# Mutating an antibody Fv against an HTH hxlR-type domain-containing protein

Target, from Actinomycetota: MPPGTLAQRLVELERRYAVSILYASYEGCTRFNEFQQALGEIPPGTLVQRLVELERAGVLRREVRDARPPLVEYVLTGDGLRLRSVVDALAVWARA

Starting Fv, each chain numbered sequentially: VH: QVQLQESGAEVMKPGASVKISCKATGYSTKFPKMEWVKQRPGHGLEWIGEISLYDGYTYYNEKFKGKATFTADTSSNTAYMQLSSLTSEDSAVYYCARSYSSSIYWGQGTTLTVSS VL: DIELTQSPATLSVTPGDSVSLSCRASQSIDQRLHWYQQKSHESPRLLIKYADFLESGIPSRFSGSGSGTDFTLSINSVETEDFGMYFCQQKYSFPRTFGGGTKLEIK

In silico complex, binder last:
């Protein structure tokens, strides 16, 4: 187990679909329906929960725009951007 | 690598409409969003809006509502922008851009000239 | 709309000089600011994303800094290929907006 504060930050990334959601975010997804389509078989309730967890981890931020119905986006933070190299390395490993 | 290829330059009369295309080519061309940007000399860059290629959702800069209309054909990875009721103020270079949260690729630009 | 004010409008330098370009936002945009280079008759090219993250393939002489309302693009030892226009863009809110640009030209 990683020590203290590191384990706290890693918990949200260790959840099923978390890294896939980040990959979709790097590819440009921001709206719930875009993530749903990009990930395919993720249950909608699970997707909601993962997005909340990634926001809590400081990786995404939920933003609400004036529209009808309201436009909700989950956008990458600076910390989320810094994770790009980690996600890329996992993708390389997964293809090997 | 991904490339964005826009349709060629257009010369149009005031009052007409024009449709500009932007096709993504190369490997791994599936992507969720396309943005459109206008550039006039002396006026810099103006964001027109974006379209989701996954579900067709559009967001327009208020300045361009009624002027610009976005559509897309996901089977051909092509986005379209129609400009209506052209005036001389619509003369500009129009770029499409593939929108990433972490990066962006630009088309080569489409020059539109509106003159009588 | 969030206004981005770039200064100076024009910066004349000799190759080898180090320079800084300023972009100021009319309200806080955290670090959601991106820098582009545009050479004559070319499309913009992304240099810096999220204020300080260098885009892959961009030379390390480019760097960015800032948060909130005040942002800086720095070029250490300007090279001849660096002359052109530089724009900042915010992706904090809709509509996305660009600064008016800084022209970097040879003295």
């Amino acid at each position: 187990m990683p020590p203290g504060t590191l384990a706290q930050r890693l918990v949200e990334l260790e959840r099923r679909y978390a890294v896939s959601i980040l990959y979709a975010s790097y590819e440009g997804c921001t709206r719930f329906n875009e993530f749903q389509q990009a990930l395919g078989e993720i249950p909608p309730g699970t997707l909601v929960q993962r997005l909340v967890e990634l926001e809590r981890a400081g990786v995404l931020r939920r933003e609400v725009r004036d529209a009808r119905p309201p436009l909700v986006e989950y956008v990458l933070t600076g910390d989320g951007l810094r994770l790009r190299s980690v996600v890329d390395a996992l993708a390389v490993w997964a293809r090997a | 690598q991904v490339q964005l290829q826009e349709s060629g330059a257009e010369v149009m009369k005031p009052g007409a409409s024009v449709k500009i295309s932007c096709k993504a080519t190369g490997y791994s061309t599936k992507f969720p969003k396309m943005e459109w940007v206008k550039q006039r000399p002396g006026h810099g860059l103006e964001w027109i809006g974006e379209i989701s290629l996954y579900d067709g959702y559009t967001y327009y800069n208020e300045k361009f509502k009624g002027k610009a209309t976005f559509t897309a054909d996901t089977s051909s990875n092509t986005a379209y922008m129609q400009l209506s009721s052209l005036t001389s103020e619509d003369s500009a270079v129009y770029y499409c851009a593939r929108s990433y949260s972490s990066s962006i690729y630009w088309g080569q630009g489409t020059t539109l000239t509106v003159s009588s | 709309d969030i206004e981005l004010t770039q200064s100076p409008a024009t910066l004349s330098v000799t190759p080898g000089d180090s320079v800084s370009l300023s972009c100021r936002a009319s309200q806080s945009i955290d670090q959601r600011l991106h820098w582009y280079q545009q050479k004559s008759h070319e499309s913009p090219r992304l240099l810096i994303k999220y204020a300080d993250f260098l885009e892959s393939g961009i030379p390390s002489r480019f760097s960015g800094s800032g948060s909130g309302t005040d942002f800086t693009l720095s070029i250490n030892s300007v090279e001849t290929e660096d002359f052109g226009m530089y724009f900042c863009q915010q992706k904090y809110s809709f509509p996305r907006t660009f600064g008016g640009g800084t022209k970097l030209e040879i003295k």

All structures and outcomes here are a model's predictions, plausible but never checked by experiment.

## Heavy S52R

Heavy S52, in CDR-H2, hydrogen-bonded to target E34. With arginine there, predicted affinity fell far below the starting design's, and the Fv could not be placed reliably. A long cation may have fitted poorly near target R31.

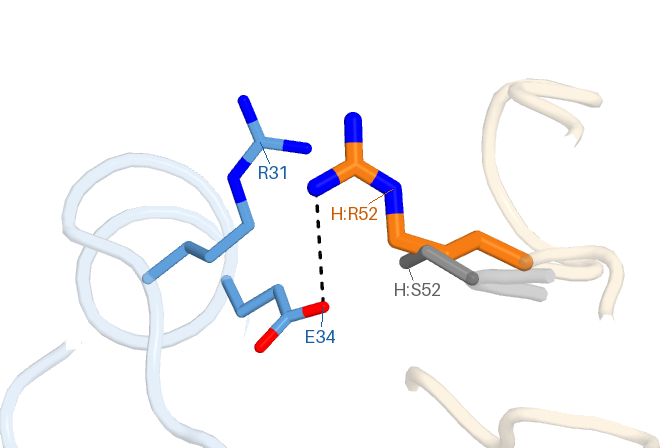
Heavy S52R with target R31 and E34, showing the old side chain in gray, the new in orange and the target in blue. Each close-up shows one of several predicted models, with close polar atoms joined by dashes; some don't hold up in repeat predictions, and the text doesn't count them.

## Heavy S52E + heavy D55H + light Y92E

Besides heavy S52, this mutant replaced heavy D55, salt-bridged to target R31, and light Y92, whose backbone hydrogen-bonded to target R65. Predicted binding went down sharply. No dependable pose emerged, though losing the bridge and putting an acid beside target E34 were both plausible costs.

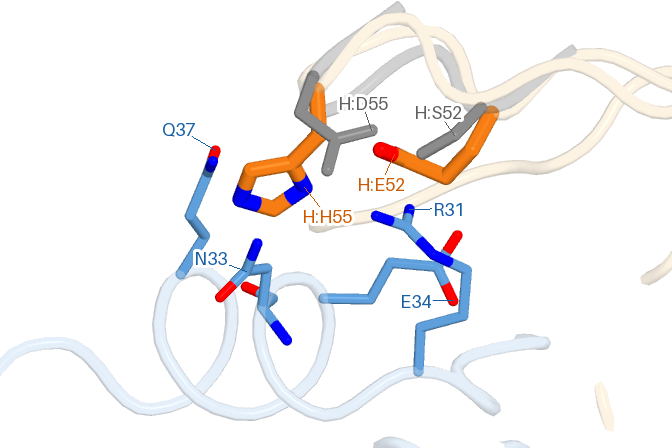
Heavy D55H + S52E laid onto the earlier design's pose, with target R31, N33, E34 and Q37.

## Light F94M

Light F94, in CDR-L3, lay against target R65 and E73. With methionine in the sequence, computed affinity was essentially unchanged. The side chain met target L71 instead, suggesting the aromatic ring was dispensable.

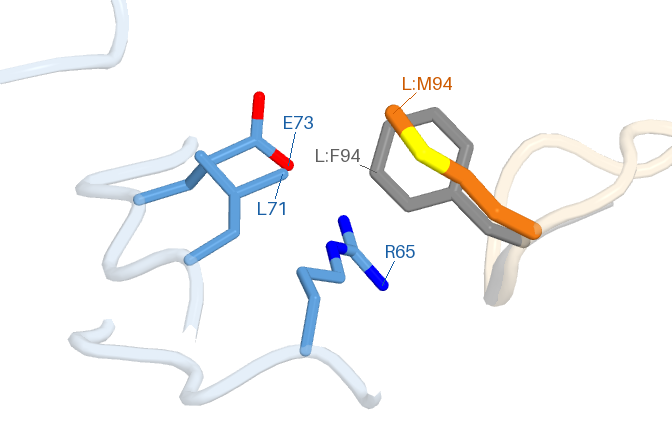
Light F94M with target R65, L71 and E73.

## Heavy Y100Q + heavy S101Q + light F94E

In CDR-H3, heavy Y100 rested on target E27 and heavy S101 grazed target Y26; light F94 sat against target R65 and E73. The mutant showed about the same predicted binding. Heavy Q101 hydrogen-bonded to target S25 and light E94 paired with target R65, perhaps offsetting the lost aromatic packing.

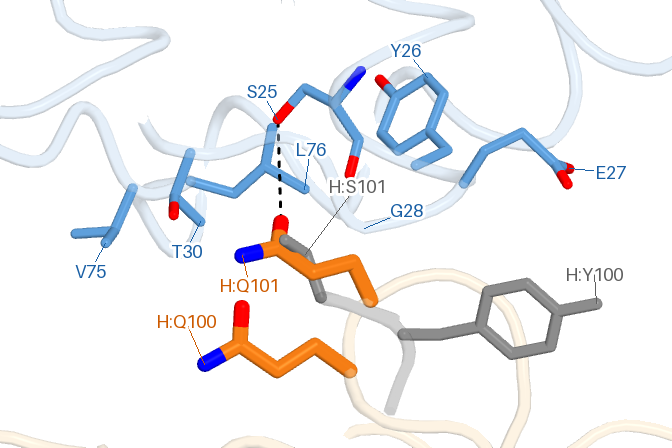
Heavy S101Q + Y100Q with target S25 to G28, T30, V75 and L76.

## Heavy P32Y + heavy Y100H + light F94E + light R96K

Heavy P32, in CDR-H1, covered target E27 to C29, and heavy Y100 also touched E27. Light F94 and R96 both neighboured target R65. Together, the mutations reduced modelled binding. Light E94 bridged to target R65, but heavy Y32 found no stable partner and heavy K33 lost its bonds to target G28, T30 and E34. Disturbing CDR-H1 may have outweighed the new bridge.

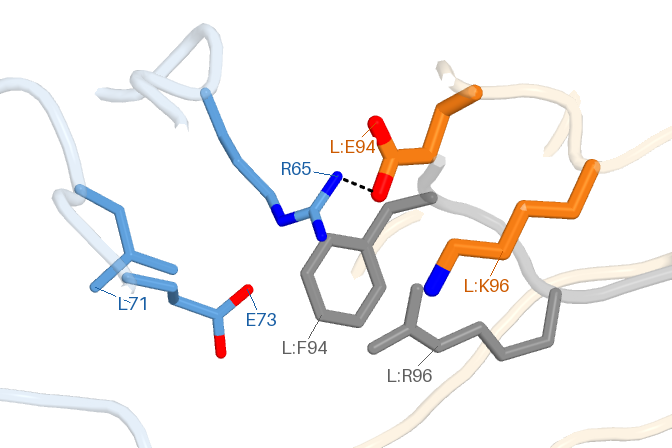
Light F94E + R96K with target R65, L71 and E73.

## Heavy S52Q

This mutation swapped the serine bonded to target E34 for a longer, neutral amide. Interaction was predicted to be strongly disfavoured, and the pose became uncertain. Since glutamine carries no charge, room was probably limiting in this version of the interface.

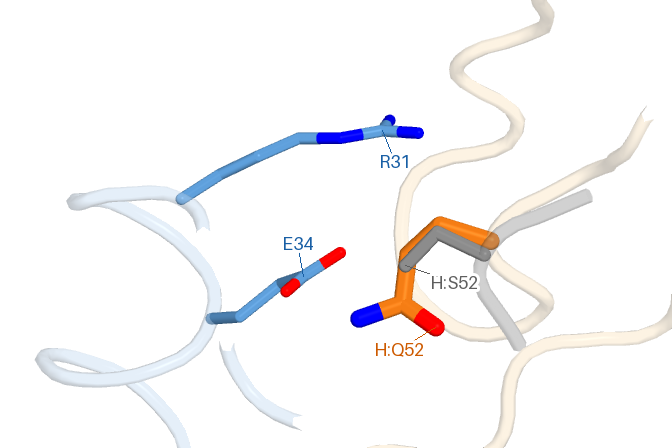
Heavy S52Q with target R31 and E34.

## Heavy D55N + light R32F + light S93I

Heavy D55 paired with target R31, and light S93 brushed target R65. Light R32, in CDR-L1, bridged to target E63 and touched V75, but sat near the positive target R61. Predicted affinity declined steeply from the current lead, still the starting design. Both salt bridges were removed, but without a trustworthy pose the cause stayed open.

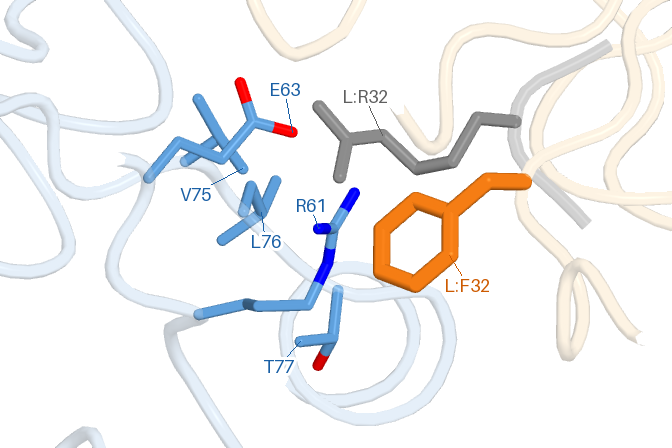
Light R32F with target R61, E63 and V75 to T77.

## Heavy D55Q + heavy Y57L + heavy S101T

Heavy D55 and Y57 both engaged target R31, with Y57 also touching target L71, while heavy S101 skimmed target Y26. Computed binding dropped a long way, leaving no reliable pose. Every mutant replacing heavy D55 had fared badly, hinting that its charge mattered, though none changed it alone.

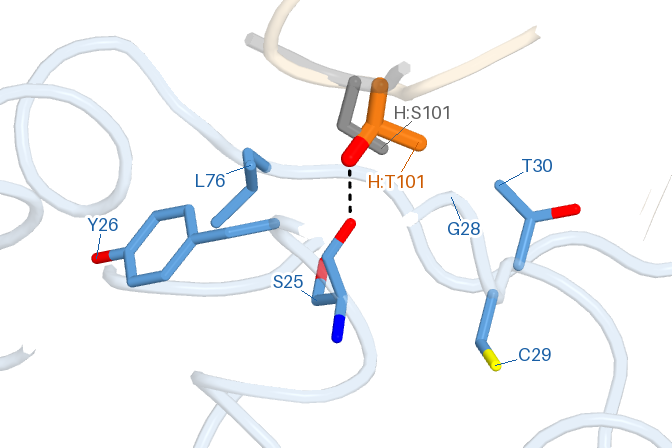
Heavy S101T with target S25, Y26, G28 to T30 and L76.

## Heavy P32S + heavy Y100K + light F53E

Heavy P32 and Y100 shared target E27, and light F53, in CDR-L2, lay on target L81 and R82. With these mutations, expected affinity was lower. Light E53 reached target R84, but heavy S32 and K100 made little contact, and light R32 lost its bridge to target E63. One new ion pair apparently could not cover those losses.

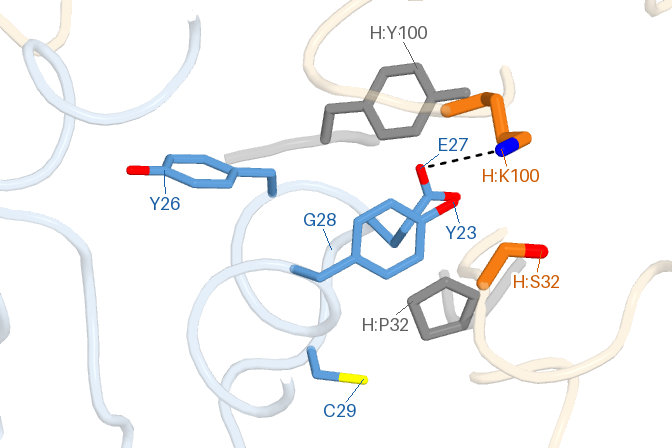
Heavy P32S + Y100K with target Y23 and Y26 to C29.

## Heavy Y100Q + heavy S101Q + light Q31D + light R32Q

Heavy Y100 touched target E27, heavy S101 grazed target Y26, and light Q31 had no regular partner. Light R32 sat by target R61, E63 and V75. This mutant showed better predicted binding and became the current lead.

The pose shifted. Light D31 hydrogen-bonded to the backbone of target G78, and light Q32 lay against target R61 without the former repulsion. Heavy Y27 and F31 engaged the target as heavy P32 let go. Neither heavy-chain glutamine held a steady contact, so the light mutations may have mattered more, but none was isolated.

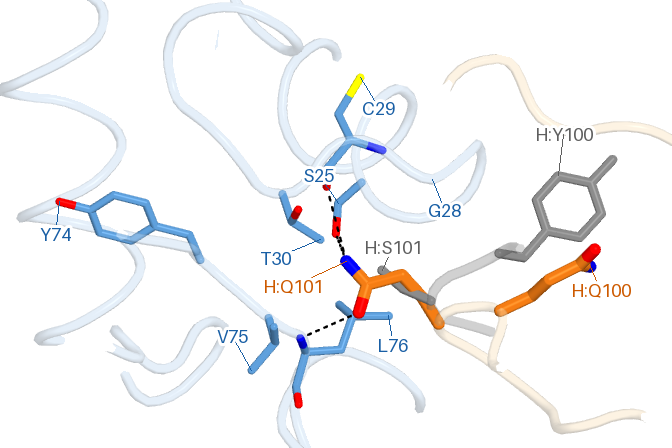
Heavy S101Q + Y100Q with target S25, G28 to T30 and Y74 to L76.

## Heavy S52N + light D31M + light F53Y

In the current lead, heavy S52 only grazed target R31, light D31 bonded to target G78, and light F53 covered target L81 and R82. The combination greatly reduced predicted binding. Heavy N52 bonded to target E34 and light Y53 kept the packing, but light M31 lost its hold. That loss, plus broken bonds from heavy Y27 and Y54 to target E27 and Q37, may explain the fall.

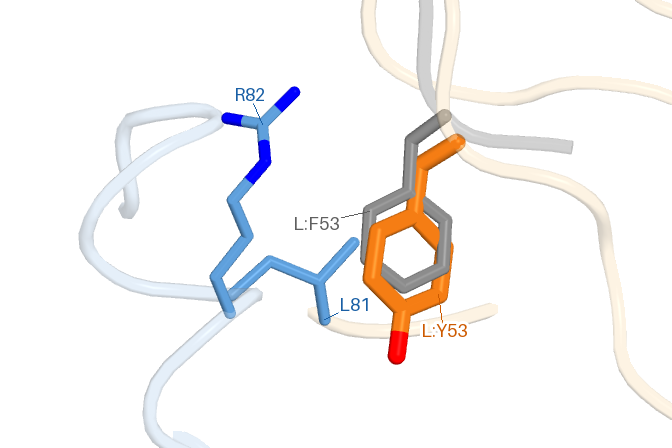
Light F53Y with target L81 and R82.

## Light F94E

Light F94 now lay against target E63 and R65. With glutamate there, the modelled interaction was favoured, and this became the current lead. Light E94 salt-bridged to target R65 and hydrogen-bonded to the backbone of D66, while heavy K33 regained target E34. Charge pairing probably helped, although the same mutation had brought no net gain in earlier combinations.

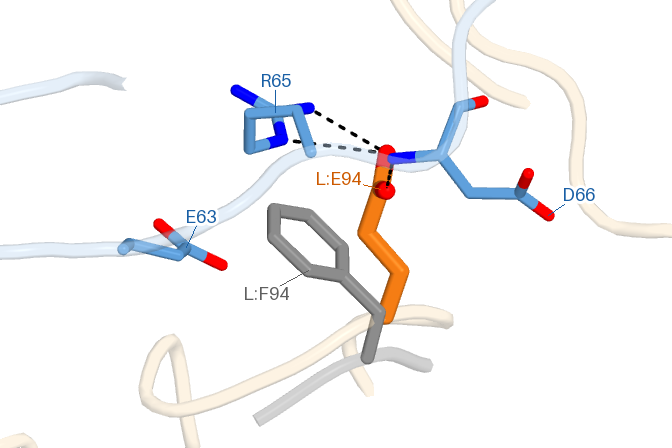
Light F94E with target E63, R65 and D66.

## Heavy P32A + heavy Y54F + heavy S99N

Heavy P32 and S99 had no lasting target contacts, while heavy Y54 touched and hydrogen-bonded to target Q37. Predicted affinity improved, and all three were carried forward. Heavy F54 spread across target N33, E34 and Q37, while heavy A32 and N99 contributed little directly. Heavy D55 gained a bond to target N33, and heavy Q100 to the backbone of target Y26. Closer seating of the loops seemed likely, with no single mutation clearly responsible.

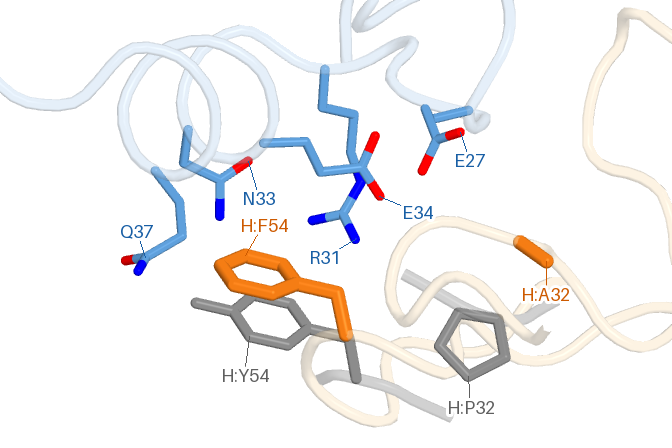
Heavy Y54F + P32A with target E27, R31, N33, E34 and Q37.

## Heavy S52Q

Heavy S52 now hydrogen-bonded to target R31. Applied to this lead, glutamine left predicted binding flat, so serine stayed. Heavy Q52 reached target R31 and E73, but the newly gained bonds from heavy D55 and Q100 disappeared. The shifted pose apparently had room for a residue the starting design could not accommodate.

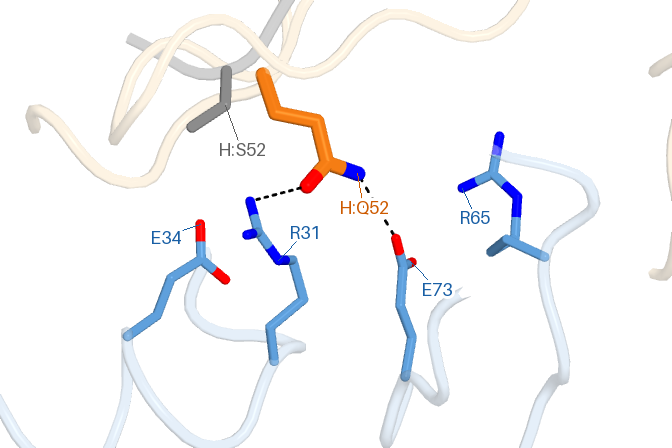
Heavy S52Q with target R31, E34, R65 and E73.

## Heavy K33I + heavy Q101A + light R96H

Heavy K33 bonded to target G28, T30 and E34. Heavy Q101 had by now settled in, hydrogen-bonding to the backbone of target S25, C29 and L76, and light R96 bridged to target E63. Once all three were replaced, computed affinity was much lower. The new side chains made almost no contact, so the loss of polar anchors was the likely cause.

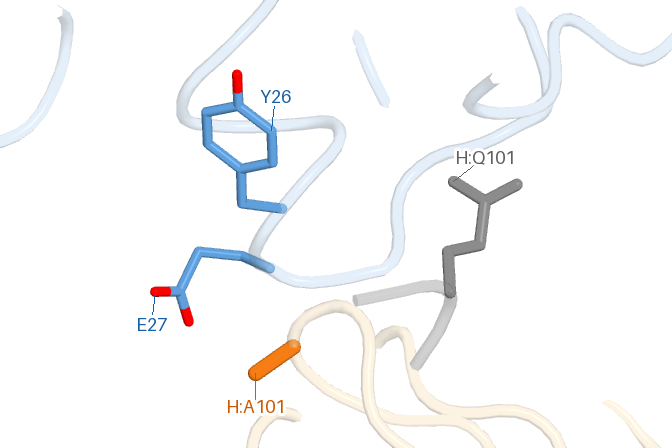
Heavy Q101A with target Y26 and E27, the old binder laid onto the new pose.

## Heavy F31P + heavy A32V + heavy Y59F + light D31N

Heavy F31 covered target G28, C29, E34, Q37 and A38, and heavy A32 brushed target E27. Heavy Y59 hydrogen-bonded to target E73, and light D31 to target G78. The mutant showed poorer predicted binding. Heavy V32 and F59 found packing, but heavy P31 lost contact, light N31 only skimmed the surface, and heavy Y27 and T29 lost bonds to target E27. Loosening CDR-H1 was a plausible cause.

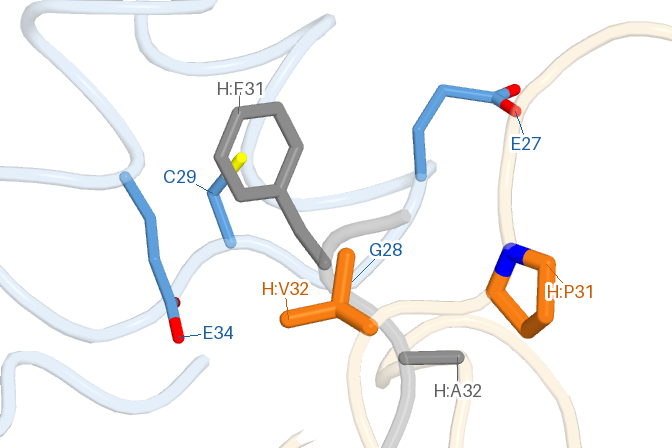
Heavy F31P + A32V with target E27 to C29 and E34, the old binder laid onto the new pose.

## Heavy Y59F + heavy Q101Y + heavy S102I + light D31K

All four original residues made hydrogen bonds: heavy Y59 to target E73, heavy Q101 around target S25, heavy S102 to target Y26 and R84, and light D31 to target G78. The mutations left predicted binding about as it was, and were not kept. Light K31 had no steady partner, but heavy F59 touched target R65, A67 and L71, heavy Y101 met target G28, T30 and V75, and heavy I102 met target Y26, L81 and R84. Packing apparently compensated for the lost bonds.

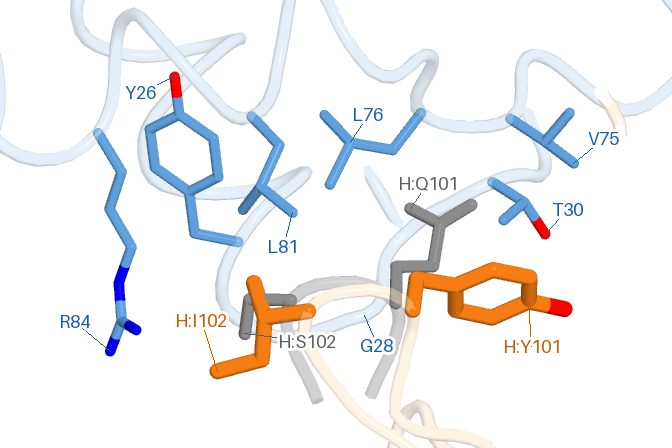
Heavy Q101Y + S102I with target Y26, G28, T30, V75, L76, L81 and R84.

## What the predictions favoured

The best design carried heavy P32A + Y54F + S99N + Y100Q + S101Q and light Q31D + R32Q + F94E. It had a confidently modelled interface and far better predicted binding than the start.

Final sequence: VH: QVQLQESGAEVMKPGASVKISCKATGYSTKFAKMEWVKQRPGHGLEWIGEISLFDGYTYYNEKFKGKATFTADTSSNTAYMQLSSLTSEDSAVYYCARNQQSSIYWGQGTTLTVSS VL: DIELTQSPATLSVTPGDSVSLSCRASQSIDDQLHWYQQKSHESPRLLIKYADFLESGIPSRFSGSGSGTDFTLSINSVETEDFGMYFCQQKYSEPRTFGGGTKLEIK

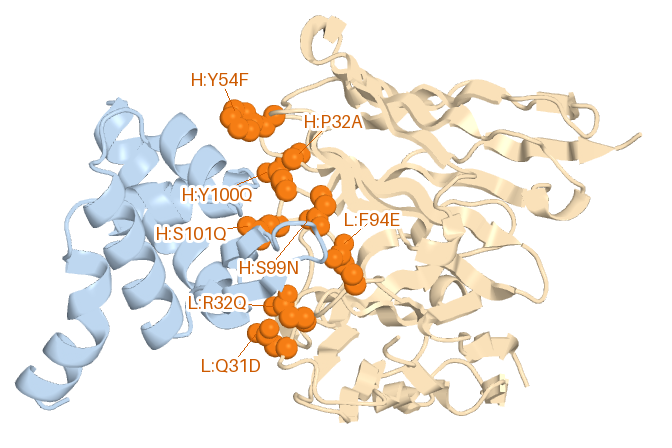
The whole final complex, with the target pale blue, the binder pale orange and side chains differing from the start as orange spheres.

The predictions favoured complementary charges: heavy D55 for target R31, heavy K33 for E34, light R96 for E63, light D52 for R82, and heavy E50 and light E94 for R65. Only light E94 was supported by a single mutation. Beside target R61, the best design used neutral light Q32.

Aromatics supplied the packing: heavy F31 and F54 around target E34 and Q37, heavy Y57 on target L71, and light Y50 and F53 around target L81. Exposed target backbone suited polar residues at heavy 100 to 102 and light 31, although a mutant with hydrophobic heavy 101 and 102 held level.

The predictions argued against combinations that stripped heavy K33, D55 or F31, and against enlarging heavy S52, which never helped and was tolerated only in a later pose. New salt bridges did not pay when established contacts were lost elsewhere.